Target, the bacterial RNA-binding protein Hfq: MKEKTEKDRGVEGMTNSKSQSLQDNYLNQLRKDKIPVIVYLTNGVRLKGVVKAFDNFVILLKESTQQLIYKHAVSTIVPERDIDTRFENQQ

Starting design, a 90-residue minibinder: SEAERALRRFIRRREREMRRTVREARRAEREAGPEYESQNARNLRDAIRELEDFIENPLDDPEEYFFELAMRHLNLNIALILFRQELAAQ

Modelled complex:
Amino acid sequence: MKEKTEKDRGVEGMTNSKSQSLQDNYLNQLRKDKIPVIVYLTNGVRLKGVVKAFDNFVILLKESTQQLIYKHAVSTIVPERDIDTRFENQQ
Amino acid sequence: SEAERALRRFIRRREREMRRTVREARRAEREAGPEYESQNARNLRDAIRELEDFIENPLDDPEEYFFELAMRHLNLNIALILFRQELAAQ
């Protein structure tokens, strides 16, 4: 009764693995390479810094101080230099 | 309640921003041409489709809907950044 396939265990989540994978890879690359970013919030605020950490809900951004930013408040995250696209070569 | 009205305003605002981003993404696709293919081009098309399909089938819980809409919109912006970076390097 409680034995389910691996696919059945994933059905309950509304998380799209493609969407999360692209976003996670992007944020990981920004974090690993310490790429300065401008985070644009939906209310028009712009925050500058380096991504220190993130999870499904928040991003920890650091400039002089650390700021915890809810992802749902983020419009876009623009890097100040080009991102190494190595994660695409790992297909 | 006031919180529910605020949430509905945030949802409508985000949907407007999303439509603007979709127009930007489609413009970028036109600049590349209809036969341009790359993983970033496929990611961009998939992000557009996923977001558009999502707003056609909104979730019942408005807080969950707002969060999931925001995540898909952010994903579209990321796909667009990577696509534009690729095109600029051509």

The site joins a helical patch of Hfq, including Ser19, Leu22, Gln23 and Tyr26, to a strand running from Ser75 to Pro79. The binder's third helix lies across both, assisted by helices 1 and 2. All structures, and all judgments of whether binding rises or falls, are computed rather than measured. Each candidate is made from the parent sequence, the best design so far. Swaps always name binder residues.

Q: Binder Asn75 rests against target Ser19, and binder Gln85 hydrogen-bonds to the target's Ile83 backbone. Does N75S with Q85H improve binding, or is it a liability?

A: It's a large predicted liability. No reliable binding arrangement emerges, and neither swap can be singled out.

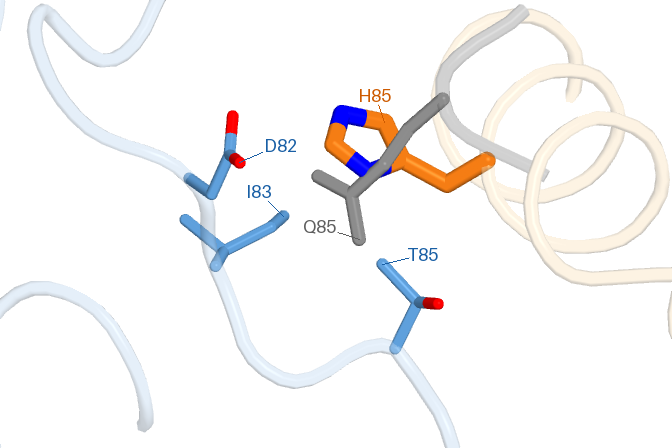
Q85H near target Asp82, Ile83 and Thr85, with the old side chain gray, the new one orange and target residues blue. Each close-up shows one of several predicted models, with close polar atoms joined by dashes; the text follows the consensus of the predictions, so the two can differ.

Q: Binder Asn40 grazes target Glu88, while binder Leu74 and Ile78 together cover target Leu22, Gln23, Tyr26, Thr76 and Ile77. How do N40G, L74K and I78F alter the interaction?

A: The predicted interaction is greatly diminished, leaving placement uncertain. Added charge and bulk may disrupt this packed patch.

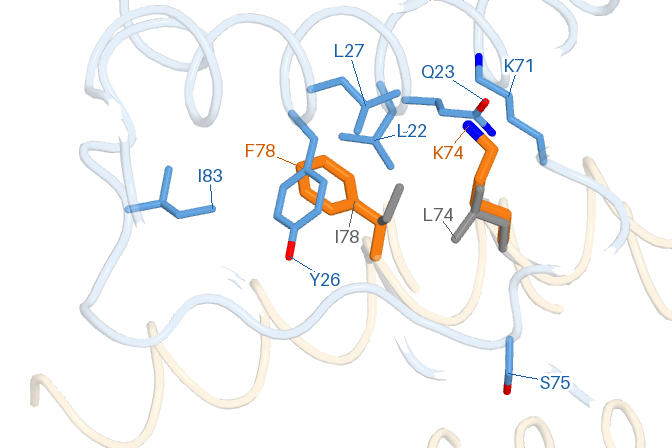
L74K and I78F overlaid on the parent pose, near target Leu22, Gln23 and Tyr26.

Q: Binder Asp46 forms a salt bridge with target Lys18, and binder Ala70 meets target His72. Do D46F and A70T give better affinity than the parent sequence has?

A: No, much poorer predicted affinity, without a dependable pose. Phenylalanine cannot keep the salt bridge, and threonine may crowd the histidine.

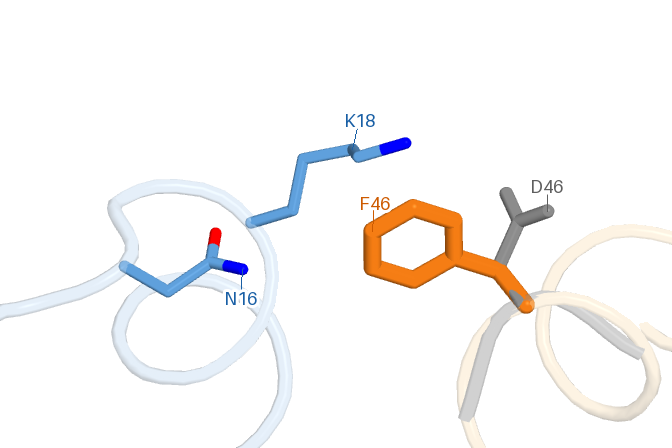
D46F overlaid on the parent pose, near target Asn16 and Lys18.

Q: Binder Asn40 and Ala79 only brush target Glu88 and Leu22, respectively. If we introduce N40Y and A79Y, should we expect improvement?

A: No, expect a steep decline. The binder has no clear placement, perhaps because these margins lack room for large rings.

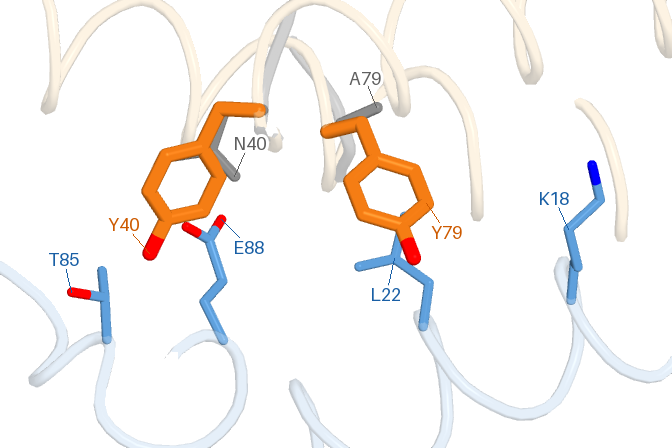
A79Y and N40Y overlaid on the parent pose, near target Leu22 and Glu88.

Q: On binder helix 2, Gln39 leans on target Glu88, and binder Asn43 skims target Leu22 and Glu88. Could Q39S and N43F give a tighter hold?

A: No, a looser hold is predicted. The new phenylalanine packs against target Leu22, but the serine has no steady partner. The added nonpolar contact may not repay what is lost at target Glu88.

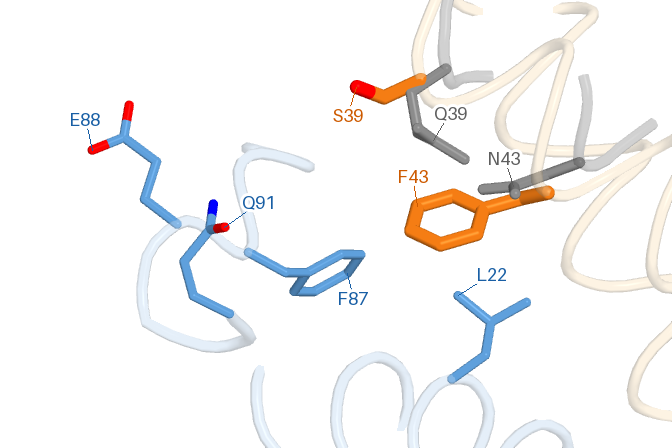
N43F and Q39S near target Leu22, Phe87 and Glu88.

Q: Binder Asn43 lightly touches target Leu22 and Glu88, while binder Gln85 engages target Asp82 and Ile83. Do N43Y and Q85H help binding or hinder it?

A: They are predicted to hinder it greatly. The tyrosine and binder Leu82 both pack against target Leu22. The histidine meets target Ile83 and Thr85 but lacks glutamine's backbone hydrogen bond, a plausible cost.

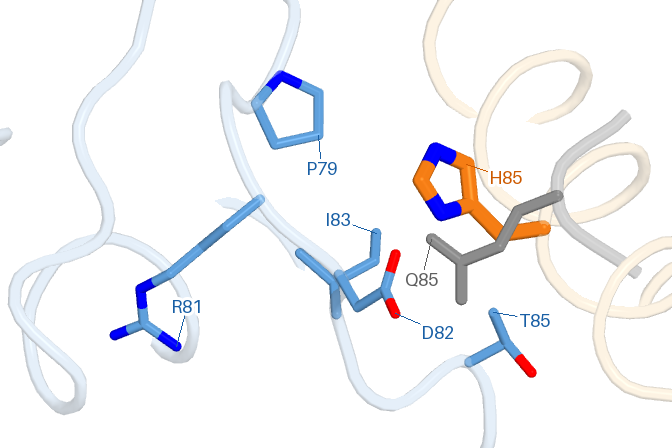
Q85H near target Asp82, Ile83 and Thr85.

Q: Binder Glu50 hydrogen-bonds to target Ser19, binder Ala70 meets target His72, and binder Arg72 grazes target Met14 and Asn16. How do E50D, A70F and R72Y change the interaction?

A: The modelled interaction is sharply diminished, with no trustworthy pose. Aspartate may fall short of the serine, and phenylalanine may overfill alanine's space.

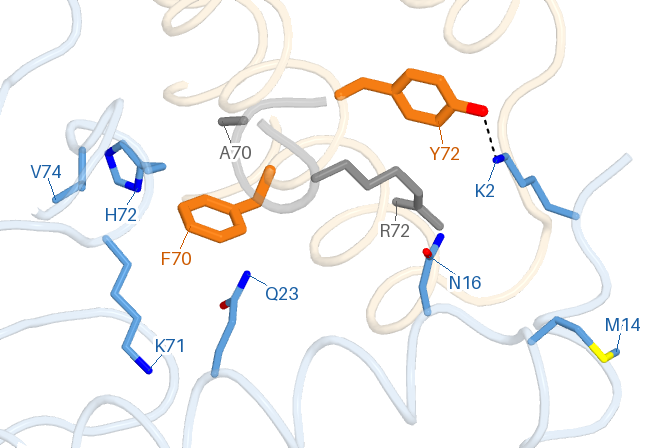
A70F and R72Y near target Met14, Asn16 and His72.

Q: Binder His73 brushes target Ser75, and binder Asn75 sits against target Ser19. Do H73T and N75Q give better affinity than the parent sequence has?

A: No, computed affinity is far poorer, and the arrangement is uncertain. Glutamine's extra length or threonine's weaker helix preference could contribute.

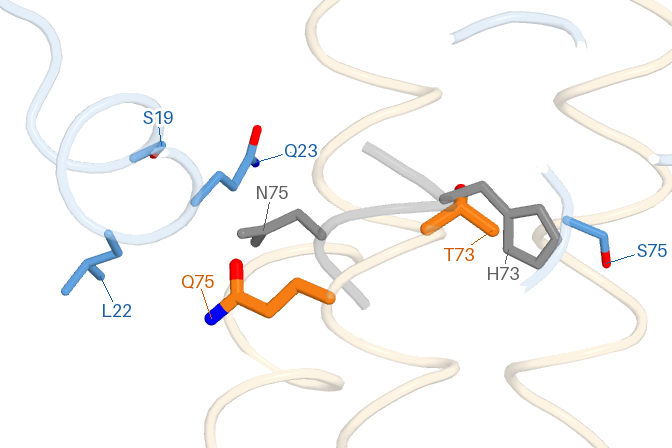
N75Q and H73T near target Ser19, Gln23 and Ser75.

Q: Binder Glu17 just reaches target Thr42, and binder Gln85 bonds to the target's Ile83 backbone. Should we expect E17Y and Q85I to improve the binder?

A: No, expect a large decline, with no convincing pose. Isoleucine's side chain cannot form hydrogen bonds, which may be part of the cause.

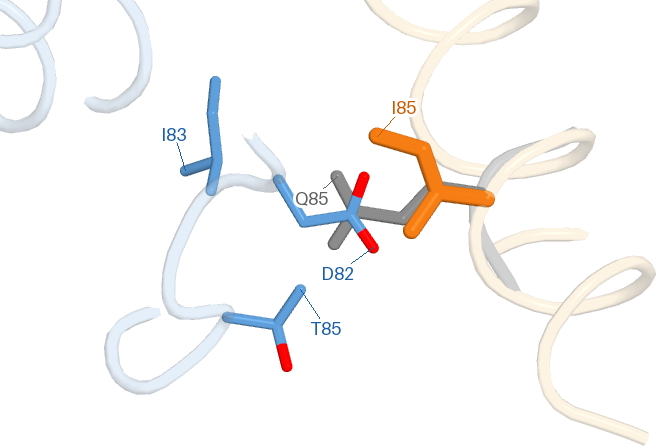
Q85I overlaid on the parent pose, near target Asp82, Ile83 and Thr85.

Q: Binder Glu17 and Glu68 graze target Thr42 and Met14, respectively, while binder Ile81 covers target Val78 and Pro79. Could E17R, E68L and I81V tighten the hold?

A: No, the predicted hold is much looser. The arginine and valine make only glancing contacts, the leucine has no steady partner, and binder Arg14 loses its bonds to the target backbone. Valine may be too short to pack against the strand.

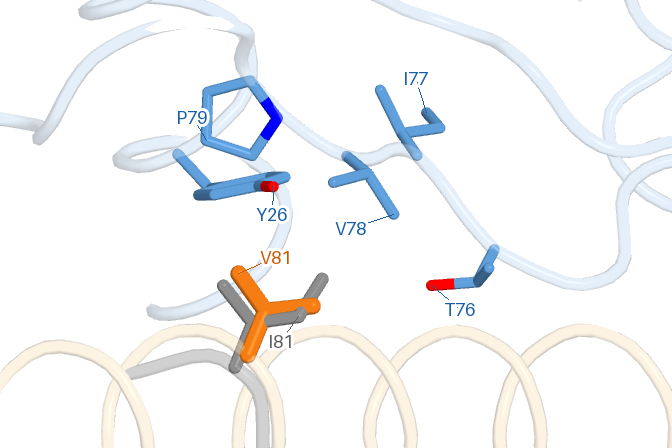
I81V near target Tyr26, Val78 and Pro79.

Q: Binder Leu74 lies against target Gln23, Thr76 and Ile77, and binder Asn75 against target Ser19. Does L74Y with N75Y improve binding, or is it a liability?

A: It's a severe predicted liability. No reliable complex emerges, possibly because neighboring tyrosines keep helix 3 from seating.

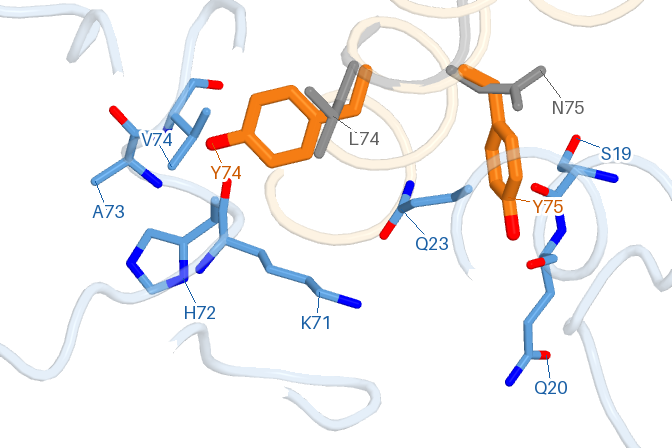
L74Y and N75Y overlaid on the parent pose, near target Ser19, Gln20 and Gln23.

Q: Binder Glu35, in a loop, has no steady target contact, while binder Met71 rests on target Lys71. How do E35G and M71N alter the interaction?

A: The predicted interaction is enhanced, and this candidate becomes the parent sequence. The new asparagine hydrogen-bonds to target Gln20 and Gln23. Binder Asn75 also bonds to target Gln23, and binder Leu82 meets target Leu22, although binder Arg14 loses its bonds to the target backbone. Amides both donate and accept hydrogen bonds, so pairing them probably helps, though the glycine may contribute too.

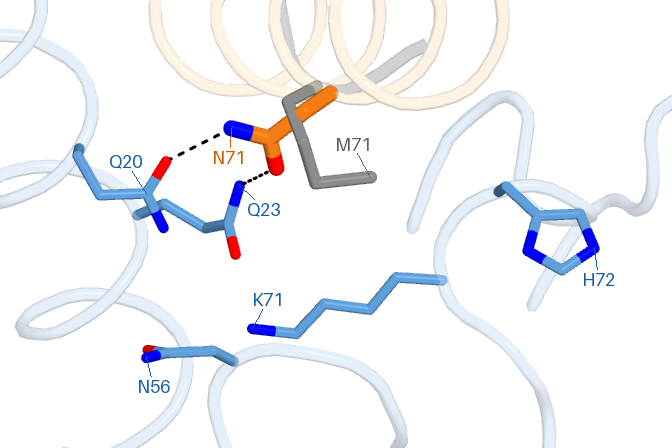
M71N near target Gln20, Gln23 and Lys71.

Q: Binder Glu29 in helix 1 and Ala41 in helix 2 have no lasting target contacts. Do E29R and A41R give better affinity than the parent sequence has?

A: Yes, better predicted affinity, and both swaps carry forward. Neither arginine steadily touches Hfq, yet binder Arg14 regains its backbone bonds to target His72 and Val74, and binder Leu74 gains packing against target Gln23. The effect seems indirect, and the contacts don't reveal its mechanism.

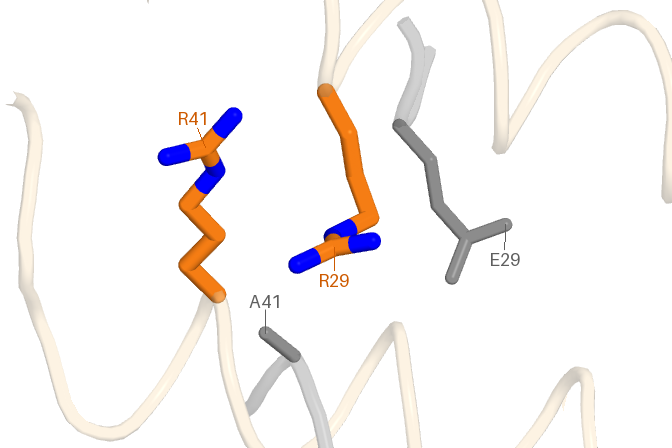
E29R and A41R, with no target residue close enough to draw.

Q: Binder Arg14 meets target Thr42 and bonds to the backbone of target His72 and Val74. Binder Asn40 now bonds to target Glu88, and binder Phe67 grazes target His72. Should we expect improvement from R14K, N40R and F67P?

A: No, expect a steep decline, with no dependable placement. Lysine may not reproduce arginine's bonding geometry, and proline may distort helix 3.

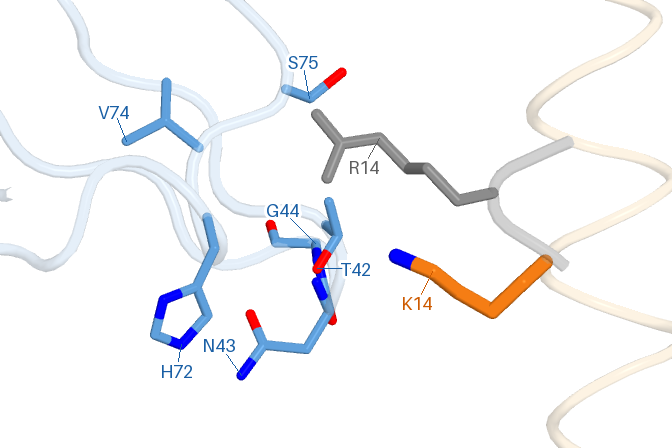
R14K overlaid on the parent pose, near target Thr42, His72 and Val74.

Q: Binder Met18 and Phe54 lack steady target contacts, while binder Asn40 hydrogen-bonds to target Glu88. Could M18A, N40Q and F54L give a tighter hold?

A: Yes, a tighter hold is predicted, and all three join the parent sequence. The glutamine keeps the bond to target Glu88, and binder Asn43 adds its own. Binder Leu82 trades target Phe87 for Ile83, binder Leu74 leaves target Gln23, and binder Glu86 no longer sits near the like charge of target Glu88. Better surroundings for that glutamate may explain the gain, though the alanine and leucine could act indirectly.

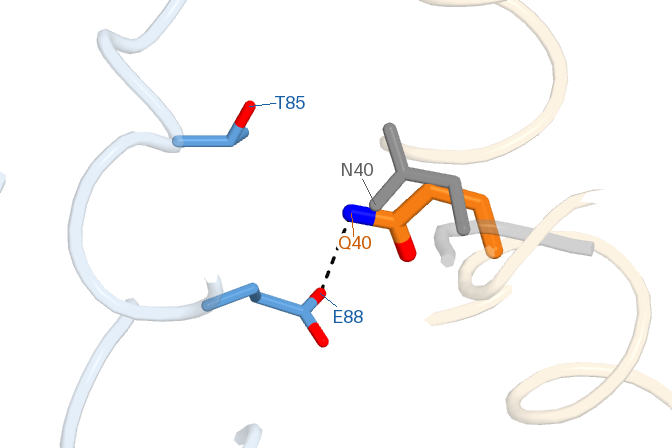
N40Q near target Thr85 and Glu88.

Q: Binder Ile81 covers target Val78 and Pro79, and binder Gln85 engages target Asp82 and Ile83. Do I81K and Q85M improve binding, or are they a liability?

A: They're a large predicted liability. The pose shifts, both new side chains merely skim Hfq, and binder Asn43 and Leu74 lose contacts. Lysine's charge probably suits the nonpolar patch poorly, and methionine does not keep the backbone bond.

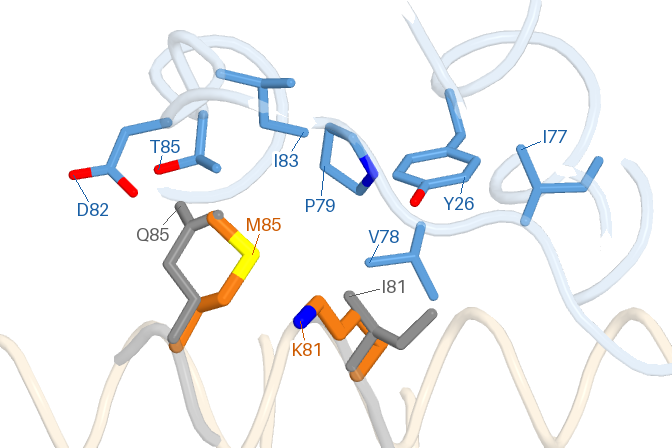
I81K and Q85M near target Val78, Pro79 and Ile83.

Q: Binder Arg14 bonds to the target backbone at His72 and Val74, as binder Gln85 does at target Ile83. How do R14T and Q85E alter the interaction?

A: The computed interaction is greatly diminished, and the pose is unresolved. Threonine likely lacks the reach, while glutamate loses the amide donor and may repel target Asp82.

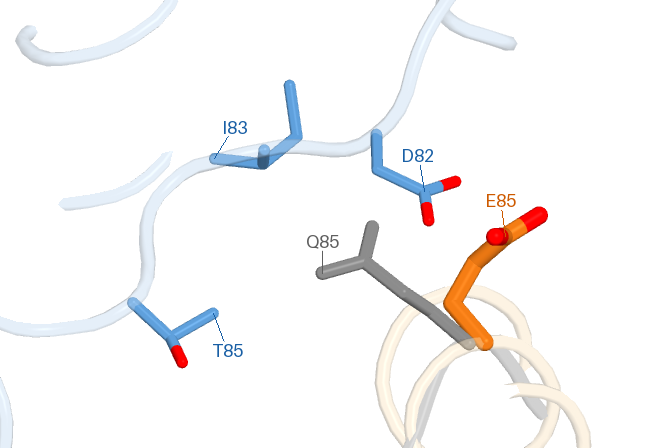
Q85E overlaid on the parent pose, near target Asp82, Ile83 and Thr85.

The best design carries M18A, E29R, E35G, N40Q, A41R, F54L and M71N. It is predicted to bind far better than the start, with a confidently modelled interface.

Final sequence: SEAERALRRFIRRREREARRTVREARRARREAGPGYESQQRRNLRDAIRELEDLIENPLDDPEEYFFELANRHLNLNIALILFRQELAAQ

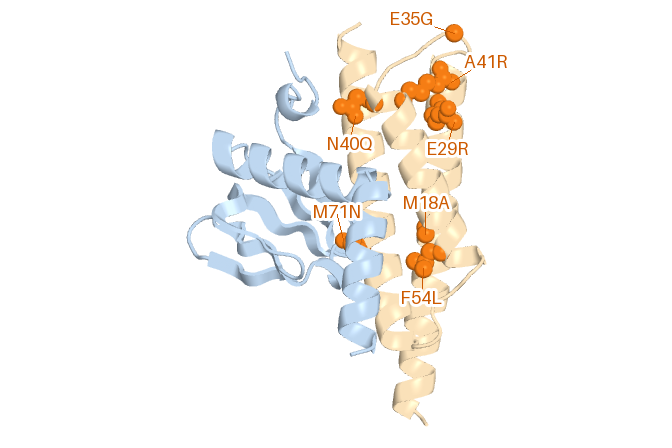
The final complex, with Hfq pale blue, the binder pale orange and side chains that differ from the start as orange spheres.

The predictions favor a nonpolar stripe on binder helix 3, with Leu74 and Ile81 against the target strand, and binder Ile78 and Leu82 against target Leu22 and Tyr26. Nearby, the binder's small Ala70 joins Phe66 and Phe67 around target His72.

Around that stripe, they favor polar side chains of the right reach. Binder Asn71 and Asn75 pair with target Gln20 and Gln23, binder Gln40 and Asn43 with target Glu88, and binder Glu50 with target Ser17 and Ser19. Binder Arg14, Asn77 and Gln85 bond to the target's backbone.

Because the swaps come in groups, rules for single positions remain inferences. Still, the predictions argue against charges or aromatic rings in the stripe, a shorter side chain at binder position 81, extra bulk at 70 or 75, and replacing binder Arg14 or Gln85.